# A nanobody against a bacterial DUF6883 domain

The target was a bacterial protein containing a DUF6883 domain. Its binding site combined one face of a helix with neighbouring strands and the loop between them.

Target sequence: MNAEHAVIDPKKLAAYALDSTHPTGGHKARVFESALGYNPTNADVLAARIQEGVLSAPAKVLQANNYGQTMAVDMPILGVNGETAIVRTGWMYETDALVPRLTTIFVK

Starting nanobody, 114 residues: QVQLVESGGGLVQVGGSLRLSCVVSGSDFSKSSVGWYRQAPGKRREMVADILRSGTALYAGSVKGRFTISRDNAKKTSYLQMNNVKPEDTGVYYCRLAFIDSYWGQGTQVTVSS

Predicted structure:
């Protein structure tokens, strides 16, 4: 996976992955906070740690077809509370795309 | 074996400055991130600052603009410059070396007095 182009936007993390009030993703956000101490106020820290982890962690191809390729990267992430947990990031390469799009993120 | 030794803690007045050092031995320091965590009595340990092996520095919101983390790979040392300290900065400051495994120092006490 081309890790140099895998940019993680802290605002998107805060709005989707770390918003504990989100109707569909709130339970994942609560796990991020309880396990690692991440919430919208420190989303920039989480984003930077994931960006570094993508550079070094092996990607696992989940599905590839004529329309695109989905991939997962599991990485150990250090919490602001000093704990560590495995975080799964899901990615989508559309056919011929140079830059993957983050589709999912959660603590395993 | 990996050892982390913090130093530089002590008593400092509100608004003052203090510099902490963490000397690392027994590891390939340049391939690890190094950071500082703190724990006040009755509270959970919390991140203060981290410097990734890329040189990227990360800070807790409560210390941004006041604290600066740096590293000297040749001396296998991390520094935390604490400026304009506040009472809430009081606590035991732990150095952490992180790669696959986590290594923690023994801690150094910082006490901010008014």

Residues are numbered sequentially along each chain, not by an antibody scheme. All structures and binding outcomes here were computed, not measured. Each variant was built on the best design so far, the incumbent, and compared with it.

At the start, the binder's framework Y37 lay against target L78, V80 and G82 and hydrogen-bonded to the G79 backbone. Binder M47 met target V45 and V80, and binder K64 formed a salt bridge with target D44. CDR2 faced the helix, while CDR3 reached the strands.

## The helix face and the adjoining strand

Carrying D50N and L58T, the binder was predicted to be far weaker than the incumbent. In CDR2, D50 had formed a salt bridge with target R49, and L58 had rested on target V45 and A48. Asparagine removed the charge and threonine shortened the hydrophobic side chain. No reliable pose emerged, and either loss could have been responsible.

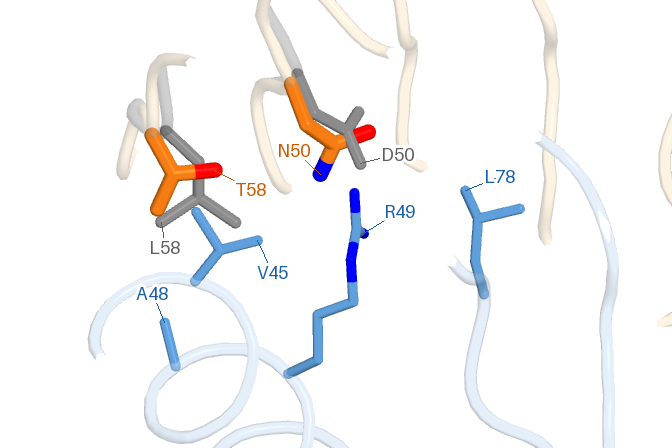
D50N and L58T overlaid on the incumbent's pose near target V45, A48, R49 and L78, with old side chains gray, new ones orange and target residues blue. The close-ups each come from a single predicted structure, whose polar contacts are dashed; only those that persist from model to model count as bonds in the text.

The D50V, R96K variant was expected to associate much less readily than the incumbent. Valine could not pair with target R49, and lysine lacked the flat guanidinium group of R96, the CDR3 residue that had lain against target L78. The complex could not be placed with confidence.

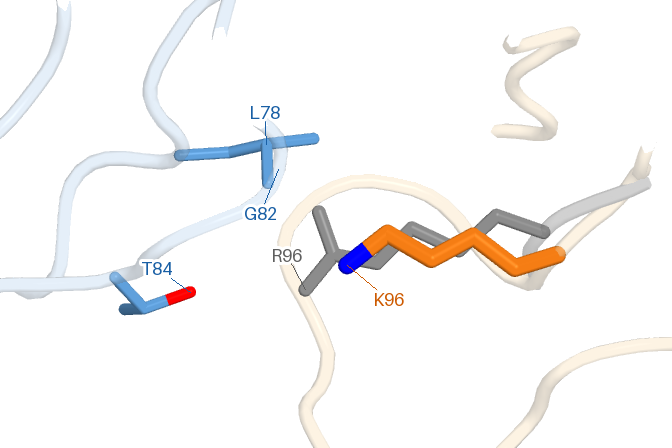
R96K superimposed on the incumbent's pose, beside target L78, G82 and T84.

With S33Q and A98G, the binder's modelled hold on the target tightened. In CDR1, S33 had made no lasting contact, whereas the longer glutamine hydrogen-bonded to target E52. CDR3 position 98 stayed off the target, though glycine may have let the loop settle differently. Binder S54 also gained a backbone hydrogen bond to target E52, and binder I100 met target P76. Both mutations were carried forward in the new incumbent.

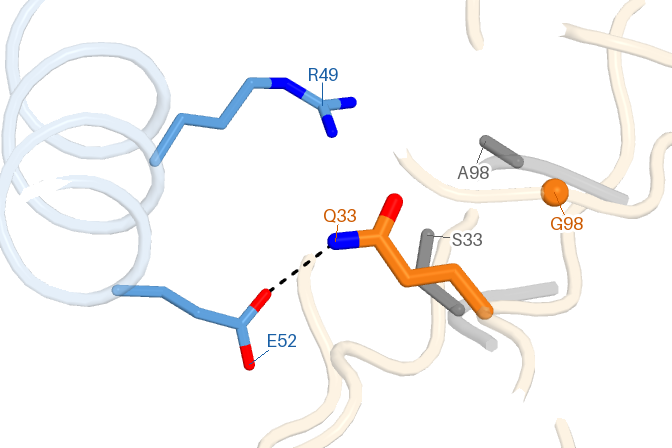
S33Q and A98G, shown with target R49 and E52.

With L58G and R96K, the binder likely ranked far below the incumbent. Glycine removed the side chain covering target A48, while lysine again replaced the arginine on target L78. No credible pose resulted even though binder D50 remained, suggesting that its salt bridge alone was insufficient.

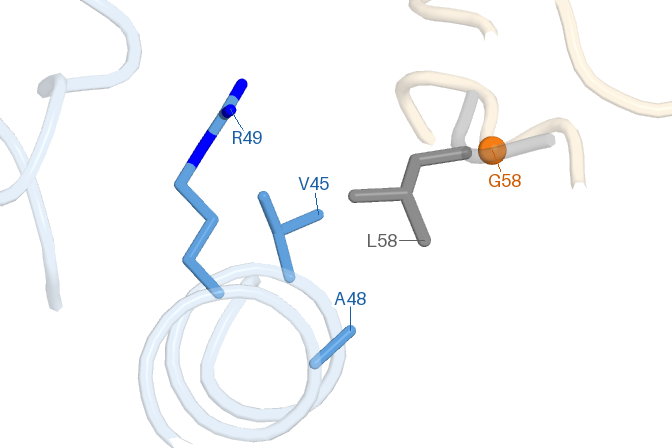
L58G laid onto the incumbent's pose, facing target V45, A48 and R49.

Benchmarked against the incumbent, the L52Y, I100A variant ranked about equally for predicted binding and was not adopted. Binder L52 had contacted target A48 and E52. Tyrosine kept the latter contact and hydrogen-bonded to target R49, while alanine at 100 no longer reached target P76. Binder R53 and S54 lost their backbone hydrogen bonds to target E52, so gains and losses may have cancelled.

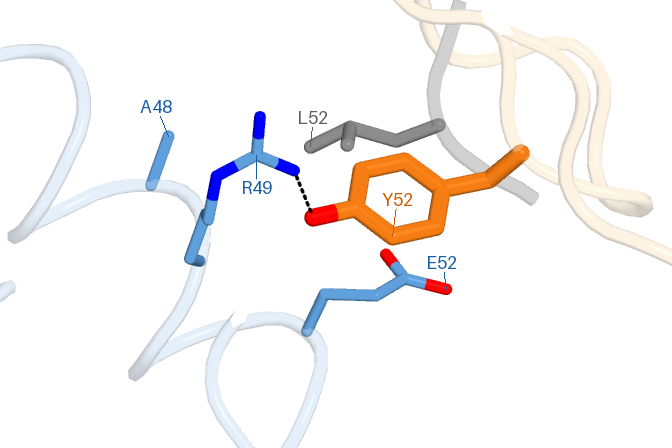
L52Y alongside target A48, R49 and E52.

Carrying D50R and S102G, the binder was probably much weaker than the incumbent, and it had no dependable pose. CDR3 residue S102 had only grazed target L78. The likelier cause was position 50, where a positive charge replaced the salt-bridge partner of the equally positive target R49.

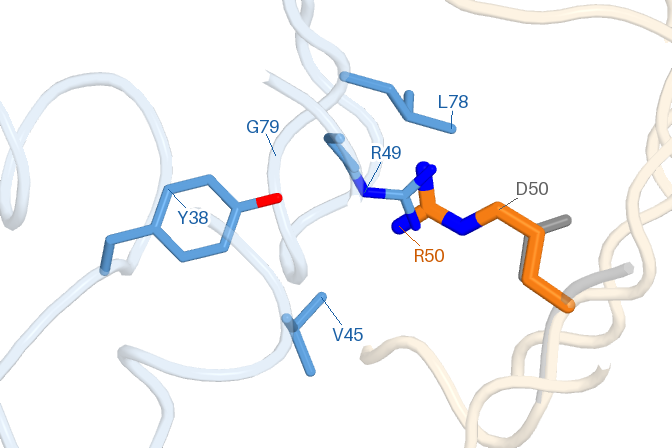
D50R placed on the incumbent's pose among target Y38, V45, R49, L78 and G79.

## CDR1 and CDR2 along the helix

The L52E, R53T variant was predicted to associate less readily than the incumbent. The binder's new glutamate formed a salt bridge with target R49, but gave up leucine's contact with target A48 and sat close to the negative target E52. Binder T53 hydrogen-bonded to that same target residue, as the R53 backbone had, and binder F99 gained contact with target I77 and L78. Charge repulsion plausibly outweighed these gains.

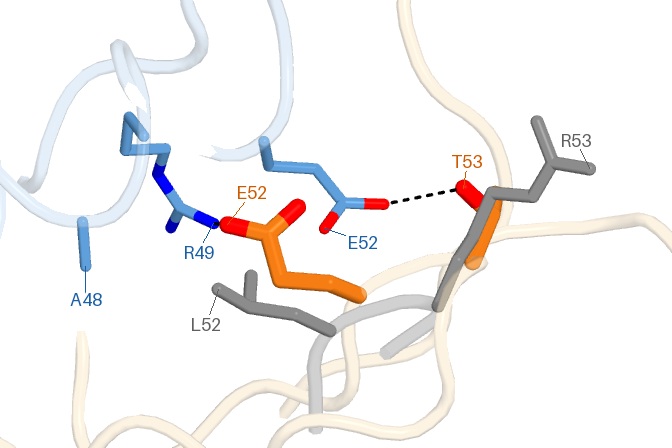
L52E and R53T next to target A48, R49 and E52.

With D50V and L52V, the predicted hold loosened greatly, and no trustworthy pose remained. The acid facing target R49 was gone again, and the shorter valine at 52 had less reach toward target A48 and E52. Because other variants lacking binder D50 had fared similarly, little could be concluded about L52V itself.

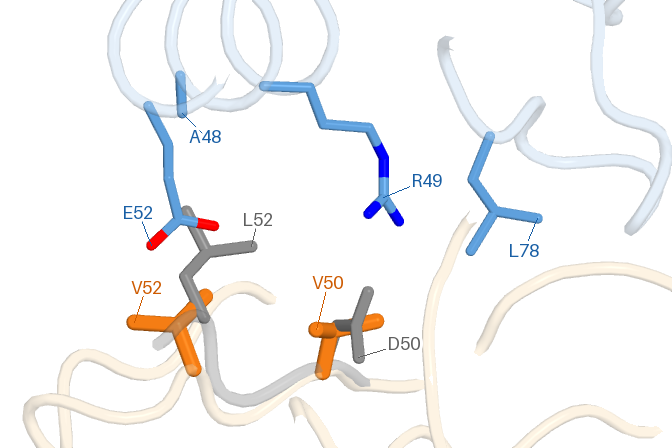
L52V and D50V overlaid on the incumbent's pose, with target A48, R49, E52 and L78.

With K31S and Q33S, the binder likely ranked alongside the incumbent, which was retained. Position 31 had no stable contact before or after. Restoring serine at 33 removed the hydrogen bond to target E52, while binder R53 gained one to target S56. Glutamine thus seemed dispensable here, hinting that A98G had mattered in the earlier gain, although the new bond may have compensated.

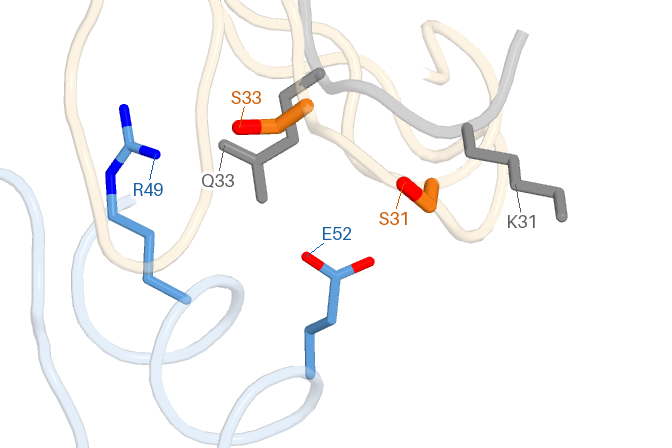
Q33S and K31S, shown with target R49 and E52.

Compared with the incumbent, the L52R, L58A variant ranked far lower for predicted binding. Arginine formed a salt bridge with target E52 but approached the positive target R49, mirroring the difficulty with glutamate. Alanine at 58 lost contact with target A48. Hydrogen bonds from binder Y37 to target G79, and from binder R53 and S54 to target E52, disappeared. New contacts from binder F99 to target I77, L78 and T84 apparently could not compensate.

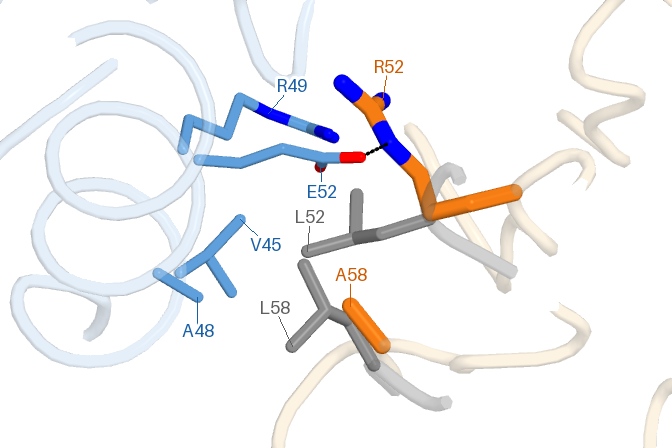
L52R and L58A opposite target V45, A48, R49 and E52.

Carrying L58F and I100T, the binder was probably weaker than the incumbent. Phenylalanine spread beyond target A48 onto D44 and V45, and threonine still touched target P76, but the pose shifted. Binder Y37 and F99 gained contacts with target R49, and F99 also met target E52. Meanwhile, binder K64 lost its salt bridge and binder R53 and S54 their backbone hydrogen bonds. The bulky ring may have displaced the binder.

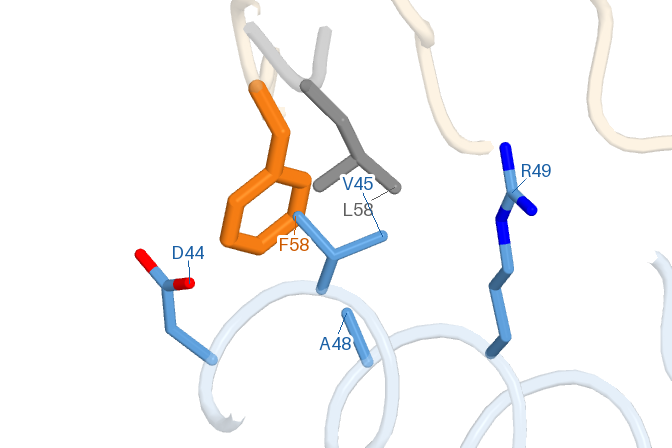
L58F against target D44, V45, A48 and R49.

## The strands and the helix edge

The R53S, R96G variant was expected to associate far less readily than the incumbent. Serine at 53 lost the backbone hydrogen bond to target E52, and glycine at 96 left target L78. Binder S54 and K64 also lost their polar contacts, while binder R44 paired with target E83 and binder Y37 and F99 met target R49. Since R53T had kept a bond to target E52 and cost less, either mutation could have contributed to this rearrangement.

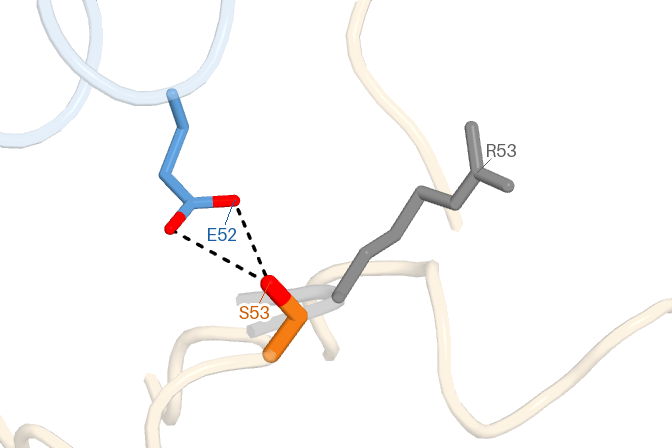
R53S near target E52.

With S32N and F99L, the predicted hold tightened. CDR1 position 32 stayed clear of the target. In CDR3, F99 had lacked a persistent contact, but leucine nestled against target P76 and L78 and made a backbone hydrogen bond to target T84. In the framework, binder Y37 met target N81, and binder R45 bonded to the N81 backbone and formed a salt bridge with target E83. The smaller side chain probably fitted the strands better, though S32N was not tested separately. This variant became the incumbent.

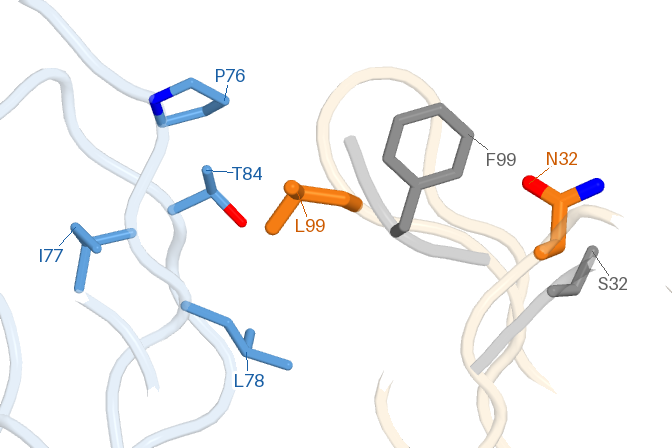
F99L and S32N, shown with target P76, I77, L78 and T84.

With T56R and L58V, the binder likely ranked level with the incumbent and did not replace it. Valine only brushed the helix where leucine had covered target A48 and R49, and binder Y37 lost contact with target V80. However, arginine reached target A48, which T56 had not, and binder L52 also settled there, perhaps making up for the shorter valine.

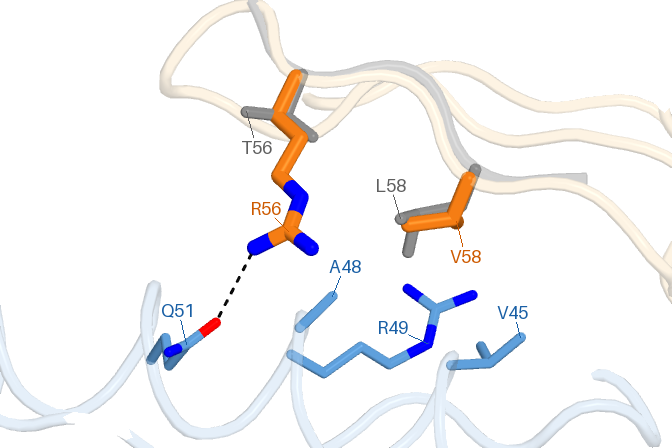
L58V and T56R beside target V45, A48, R49 and Q51.

Set against the incumbent, the T56R, A57I variant ranked about equally for predicted binding and was also left behind. Arginine again lay on target A48, while position 57 stayed off the target. With binder L58 in place, extra coverage of that spot seemed to add little.

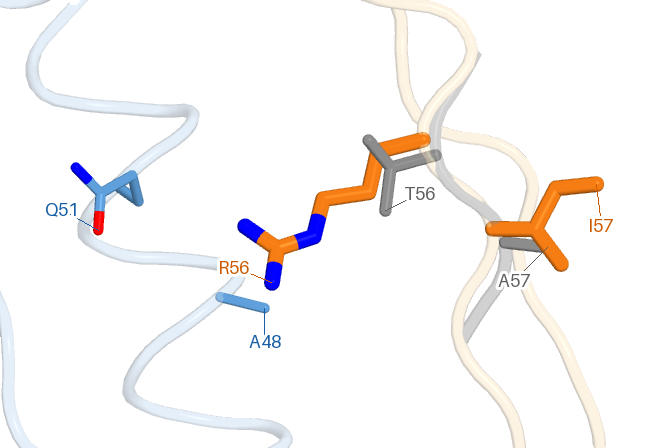
T56R and A57I near target A48 and Q51.

Carrying L58R and L99Y, the binder was predicted to be far weaker than the incumbent. Arginine put a positive charge where leucine had touched target A48 and R49. Tyrosine returned a ring to the position where leucine had fitted against target P76 and L78. Repulsion or crowding could explain the absence of a convincing pose.

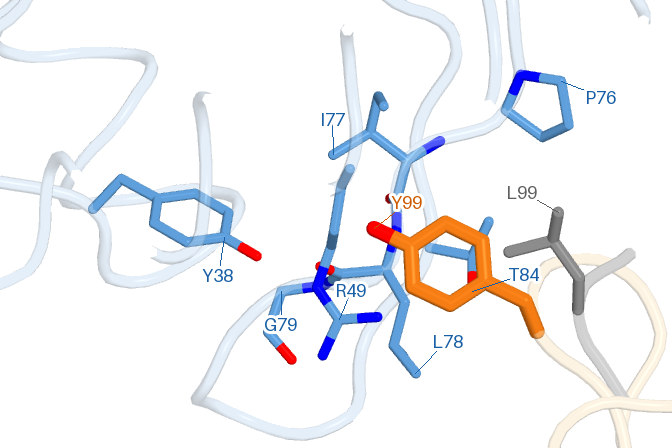
L99Y superimposed on the incumbent's pose among target Y38, R49, P76, I77, L78, G79 and T84.

## The whole interface

The best design carried S32N, S33Q, A98G and F99L. It ranked far above the start for predicted binding, with moderate confidence in its interface.

Final sequence: QVQLVESGGGLVQVGGSLRLSCVVSGSDFSKNQVGWYRQAPGKRREMVADILRSGTALYAGSVKGRFTISRDNAKKTSYLQMNNVKPEDTGVYYCRLGLIDSYWGQGTQVTVSS

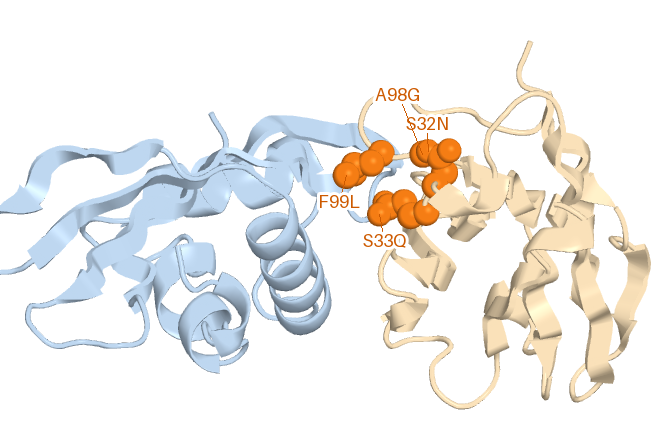
The final complex, with the target pale blue, the binder pale orange and side chains that differ from the start as orange spheres.

Mutations always came in pairs, so preferences at individual positions remained inferences. On the helix, the predictions favored an acid at binder position 50 opposite target R49, and a mid-sized aliphatic residue at 58 over target A48. Leucine suited 58, and valine was tolerated alongside T56R. Position 52, between opposite target charges, did best uncharged, as leucine or tyrosine.

On the strands, the predictions favored binder R96 and L99 around target L78 and T84, with L99 and I100 covering target P76. The framework completed the interface: binder Y37 and M47 held the target's V80 loop, binder W104 touched target G82, and binder R45 and K64 paired with target E83 and D44. These framework positions were never varied.

The predictions argued against removing or reversing the charge at binder position 50, adding a charge at 52, or replacing R96. They also disfavored tiny, polar or bulky residues at 58 and, less certainly, an aromatic ring at 99.